Mutating a minibinder against a sunflower B3-domain protein

The target, a B3-domain family transcription factor from Helianthus annuus, possibly a single domain of it: MTETSSSIREPSFCRHLNRADEFIMALPSDATTKLWGVYKAPTNVLIETDDGRKFIVYISEAKGMFFLFNGWSDVITHLGIIFGSFVIFTPLDSTRFKLTYFVNGLLI

The starting binder, a helical protein of 79 residues: NKKKFIEILRKIIRSLVEFLRKNSDENPEILNAIEAKMDDADKDELEKALAILFKLFLKKFDEDEFDKSVLSAAEKFDQ

Predicted starting complex, target first:
């Protein structure tokens, strides 16, 4: 048995960003339930981009929903992600996500 | 542009505090604490304050209403 079996192969999930999502972004509850269960999430996650960038982003909870806050704006601002963009998160394990994104070309 | 981002974030926070004072029955002590610190707060502190405001907001309102409040504040700043 190789050591690769530690990875979690949950399906990707996506978000079409509204304006508030540039600052605080709720995660779809069906995705977080599959990954963490209904009432437990890690304190933070690692978001990894195709170019090798890595960001620590903190998670909090409101009304049974988990959301990204502290650190998320670093992802947004460094990658040029704006509202109207479409982002895809692919779980690498319970605390790491690969981020792929399509930038709406309305901002320069 | 980091300075512009922080200015937008402060504007959003002020707008949310004002909205919650008028439209929520939350204890004002939390709102007062955020207002007292926001001019001197760094980006991390402002982001944490925004998360607190988001939690308070969602006690009575929904994500769509939150987005409308954020959009309105950001549009005024960008004009």
């Amino acid at each position: 048995m190789t050591e690769t079996s530690s990875s979690i192969r949950e399906p990707s999930f996506c978000r079409h960003l509204n304006r508030a999502d540039e600052f605080i972004m709720a995660l779809p509850s069906d995705a977080t339930t599959k990954l963490w269960g209904v009432y437990k999430a890690p304190t933070n996650v690692l978001i990894e981009t195709d170019d090798g960038r890595k960001f620590i982003v903190y998670i909090s909870e409101a009304k049974g929903m988990f959301f990204l806050f502290n650190g998320w704006s670093d992802v947004i601002t460094h990658l040029g992600i704006i509202f109207g963009s479409f982002v895809i998160f692919t779980p690498l394990d319970s605390t790491r996500f690969k981020l792929t994104y399509f930038v709406n070309g309305l901002l320069i | 542009n980091k300075k512009k981002f922080i200015e937008i974030l402060r504007k959003i926070i002020r707008s949310l505090v004002e909205f919650l004072r008028k439209n929520s029955d939350e204890n004002p002590e939390i709102l007062n604490a955020i207002e007292a610190k926001m001019d001197d707060a760094d980006k991390d502190e402002l982001e944490k304050a925004l998360a607190i405001l988001f939690k308070l907001f969602l006690k009575k309102f929904d994500e769509d209403e939150f987005d409308k409040s954020v959009l309105s504040a950001a549009e005024k700043f960008d004009q």

The site on the target combined a hydrophobic surface (F23, I24, M65, F67 and F69) with polar groups, including N18, R19, N70, S73 and D74. The binder met it with helices 1, 3 and 4. All structures and outcomes here were computed rather than measured, so every statement about binding is a prediction. Each step mutated the best design so far, called the baseline, and was compared with it.

Step 1 tried D67→L in helix 4, and the modelled interface deteriorated. The aspartate had rested against target N18 and A20 and hydrogen-bonded to the backbone of R19 and A20. Leucine, which has no polar side-chain atoms, lay against target F67 in a shifted pose. Binder E47 also lost its hydrogen bond to target N70. New hydrophobic contacts apparently did not compensate, and the mutation was dropped.

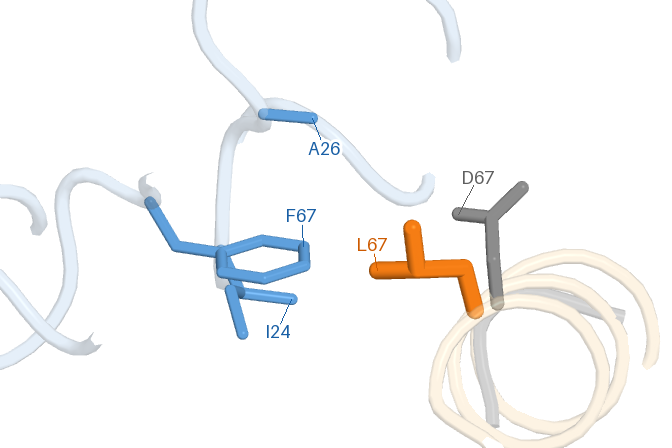
D67→L near target I24, A26 and F67, with the old binder laid onto the new pose, the old side chain gray, the new one orange and target residues blue. Dashes in these pictures mark polar contacts in a single prediction; the discussion ignores those that don't recur across predictions.

With K48→A in step 2, the modelled interface deteriorated sharply. This helix 3 lysine had lain against target N70, and the alanine variant could not be placed reliably. A methyl group may be too short to supply that packing. The lysine stayed.

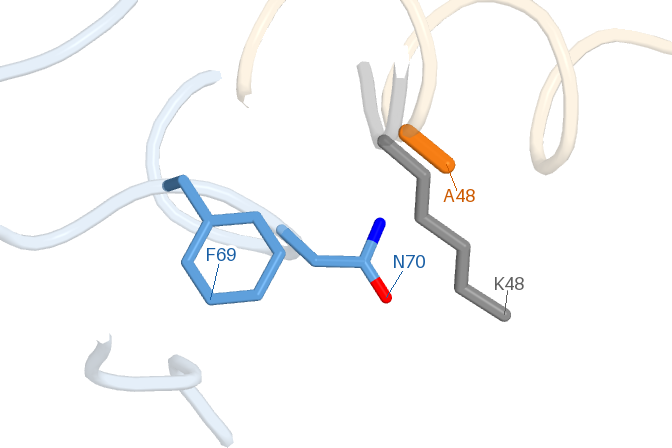
K48→A beside target F69 and N70, with the variant laid onto the earlier pose.

Step 3, D78→T, brought a large deterioration in the modelled interface. The aspartate, near the end of helix 4, had formed a salt bridge with target R19. Neutral threonine cannot supply that charge, which may explain why no dependable pose emerged. The baseline stood.

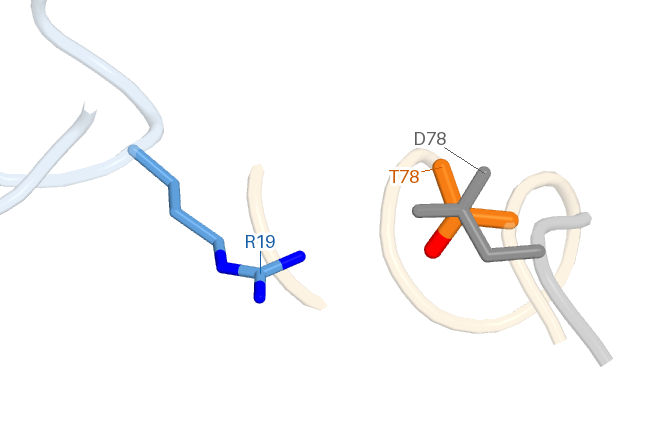
D78→T beside target R19.

Step 4 combined I8→K/D67→N, and the modelled interface improved. In helix 1, an isoleucine that had only grazed target F23 became a lysine close to the like charge of target R19. The asparagine at binder position 67 kept the contact with target N18 but lost the backbone hydrogen bonds. Neither change obviously explained the gain, and neither was tested alone. Both entered the baseline.

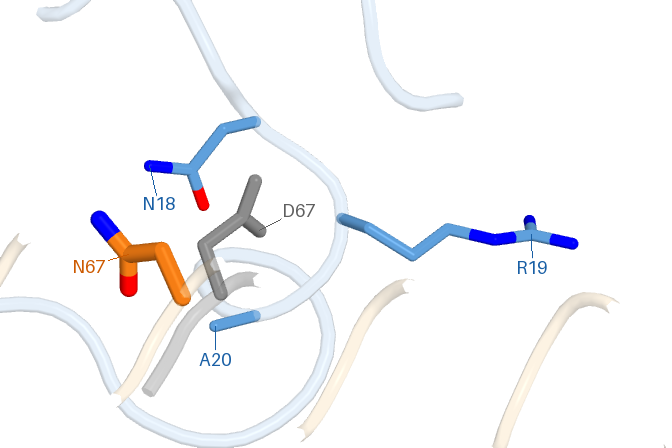
D67→N with target N18, R19 and A20.

The modelled interface improved with L71→E in step 5. This helix 4 position lay against target R19 both before and after. No salt bridge appeared, but glutamate plausibly suited the arginine by offering a negative charge while retaining carbon atoms for packing. It was carried forward.

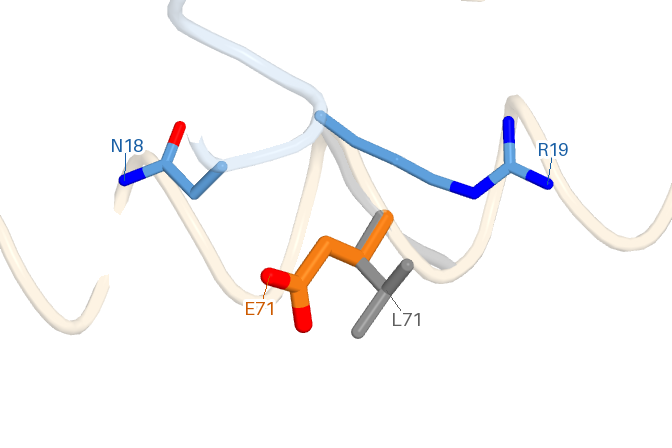
L71→E with target N18 and R19.

Step 6 tested K48→F, and the modelled interface deteriorated steeply. A rigid ring replaced the flexible lysine next to target N70, and the binder's placement became uncertain, leaving no contacts to interpret. The baseline was retained.

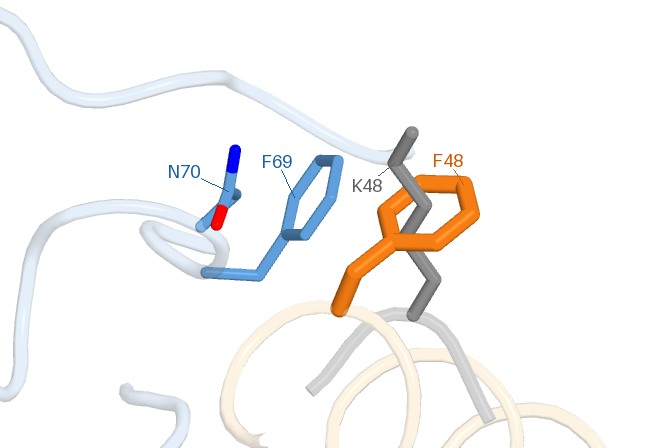
K48→F beside target F69 and N70.

In step 7, L9→R caused the modelled interface to deteriorate greatly. The helix 1 leucine had packed against target F23, whereas arginine merely brushed target N70. Binder F5 also left F23, and binder K43 and D44 lost hydrogen bonds to target S73 and N70. A charge in this hydrophobic cluster probably unsettled its neighbours, and the mutation was discarded.

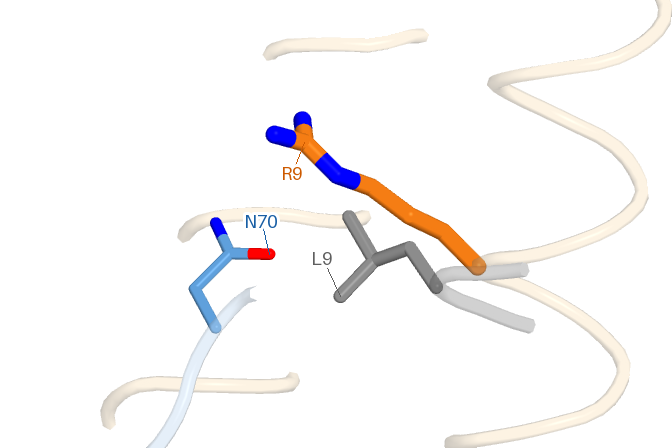
L9→R near target N70, with the old binder laid onto the new pose.

Step 8 paired F54→L/E71→D, and the modelled interface deteriorated. The smaller leucine in helix 3 still reached target I24 and F67 but no longer M65. The aspartate gained a salt bridge with target R19, while binder D44 and K48 lost their hold on target N70. A new salt bridge thus did not guarantee a gain, though neither mutation could be blamed individually. The pair was set aside.

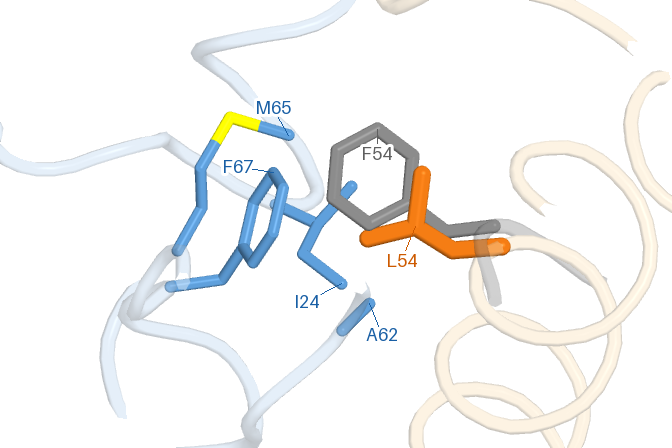
F54→L with target I24, A62, M65 and F67.

For E47→L in step 9, the modelled interface deteriorated severely. From helix 3, the glutamate had hydrogen-bonded to target N70 and S73. Leucine can make neither bond, and the variant had no trustworthy pose, suggesting that these bonds helped locate the binder. The glutamate remained.

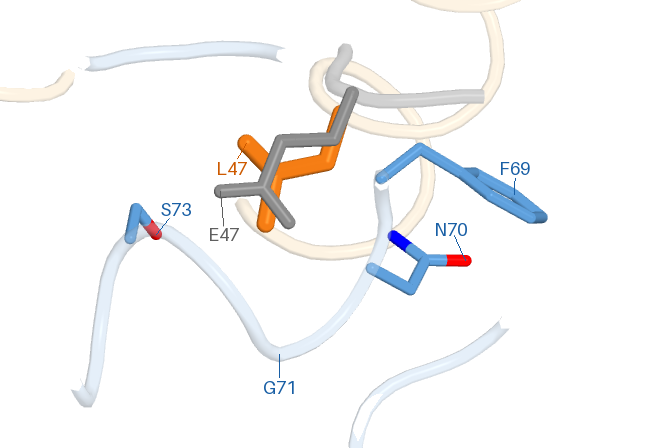
E47→L near target F69, N70, G71 and S73, with the variant laid onto the earlier pose.

Step 10 introduced I12→W/E75→Q/D78→Y, and the modelled interface deteriorated heavily. A bulky tryptophan replaced the helix 1 isoleucine on target F23. Helix 4 lost the glutamate that skimmed target R19 and the aspartate that paired with it. No clear pose resulted. Crowding could have contributed, although removing binder D78 had been very costly by itself in step 3. None was kept.

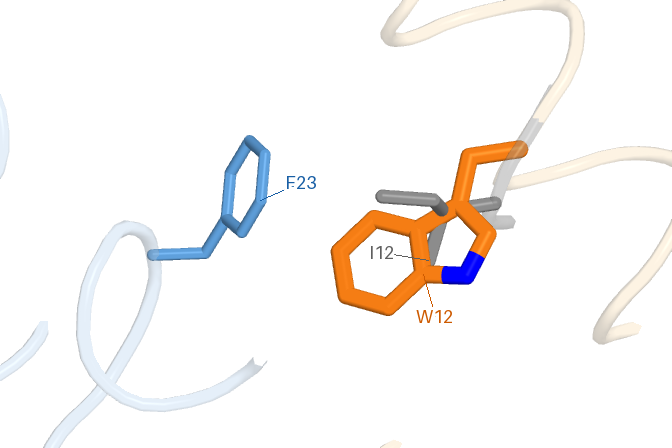
I12→W beside target F23, with the variant laid onto the earlier pose.

When step 11 tried K48→W, the modelled interface deteriorated. Tryptophan lay on target F69 instead of N70. Binder D44 lost its backbone hydrogen bond with target N70, and binder F54 and K55 lost contact with target M65 and F67, respectively. The large ring may have disturbed the seating of helix 3. The baseline held.

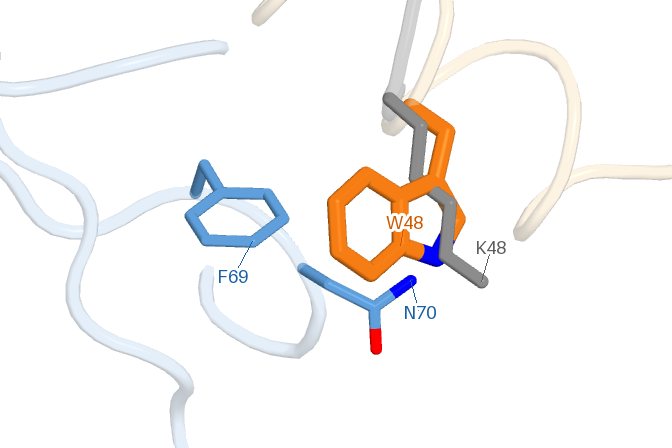
K48→W beside target F69 and N70.

Step 12 made F5→M, and the modelled interface deteriorated. The helix 1 phenylalanine had spanned target F23 and S73, but methionine reached only F23. A broad ring probably covered this spot better than a slender chain, and it stayed.

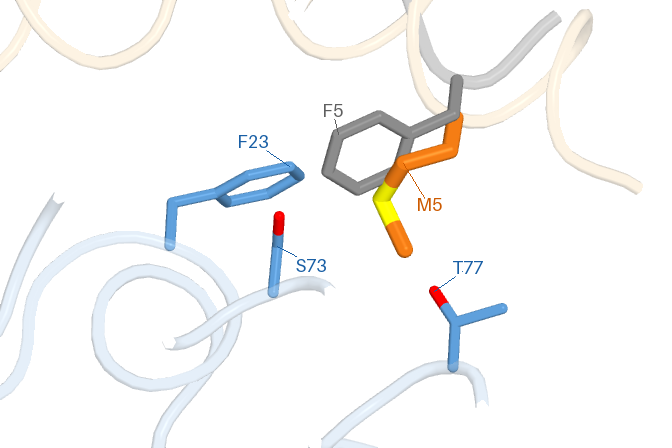
F5→M with target F23, S73 and T77.

Step 13 brought together K48→F/F54→L/A74→I, and the modelled interface improved. The new phenylalanine packed against both target F69 and N70, while the leucine touched target I24 and F67 and exchanged M65 for A62. In helix 4, isoleucine leaned on target R19, which alanine had scarcely reached. Some contacts were lost, including the hydrogen bond from binder K55 to target S60.

K48→F had fared very poorly alone, and F54→L had belonged to a losing pair. The added packing on target R19 may have made the difference, or the larger and smaller side chains on helix 3 may have accommodated each other. No variant separated these explanations. All three mutations joined the baseline.

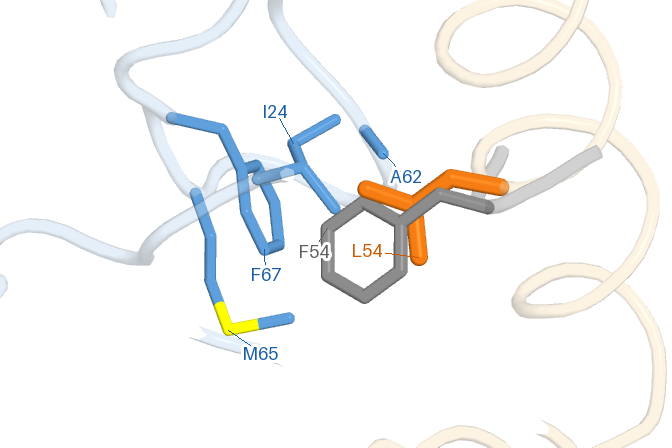
F54→L with target I24, A62, M65 and F67.

After I52→D in step 14, the modelled interface improved. Neither side chain at this helix 3 position made a lasting contact with the target, although binder N67 now touched target A20. Any effect was presumably indirect, and the contacts did not reveal its cause. The aspartate was carried forward.

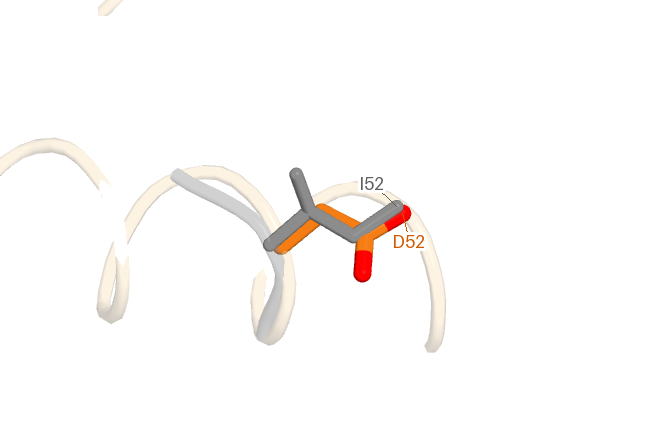
I52→D, with no target residue close enough to draw.

Step 15, M38→T, left the modelled interface essentially unchanged. This helix 2 position had no consistent target contact with either side chain. The methionine was kept.

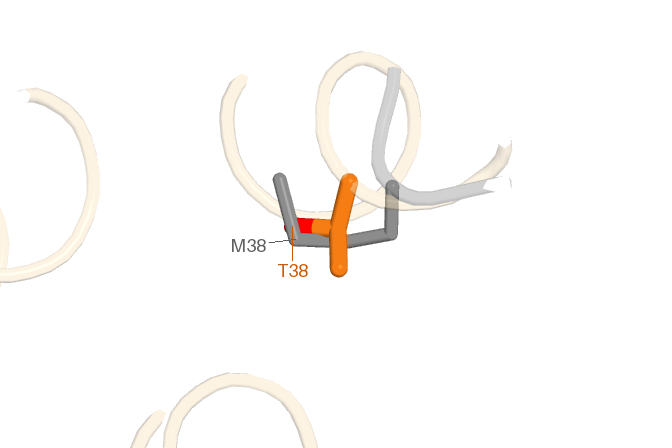
M38→T, with no target residue near enough to show.

With K59→E in step 16, the modelled interface stayed about level. The helix 3 lysine had no stable partner, and glutamate only grazed target K63, perhaps too loosely for the opposite charges to matter. The baseline did not change.

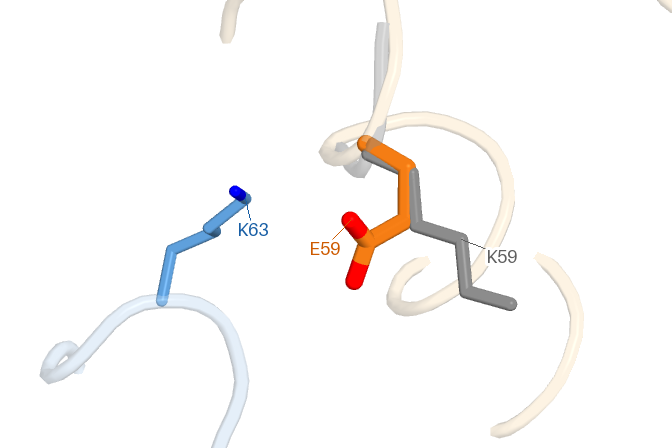
K59→E near target K63.

The best design came from step 14 and carried I8→K/K48→F/I52→D/F54→L/D67→N/L71→E/A74→I. Its modelled interface was confidently predicted and greatly improved over the start.

Its sequence: NKKKFIEKLRKIIRSLVEFLRKNSDENPEILNAIEAKMDDADKDELEFALADLLKLFLKKFDEDEFNKSVESAIEKFDQ

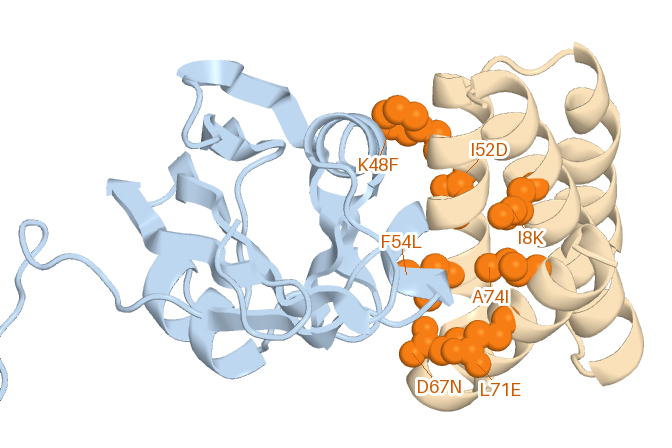
The final complex, with the target pale blue, the binder pale orange and the side chains that differ from the start as orange spheres.

For this target, the predictions favored hydrophobic cover on F23, supplied by binder F5, L9, I12 and L50, with a ring preferred to methionine at position 5. Binder F48, A51, L54 and L58 continued that cover over target I24, F67 and F69, though F48 and L54 succeeded only together with I74. At target N70, S73 and D74, the favored designs kept polar partners: binder K43, D44 and especially E47.

Around target R19, the predictions favored binder E71 and, within its combination, I74. They also favored keeping binder D78, although its salt bridge was not among the final contacts. They argued against arginine at binder position 9, leucine at 47 or 67, and alanine or a lone aromatic substitution at 48.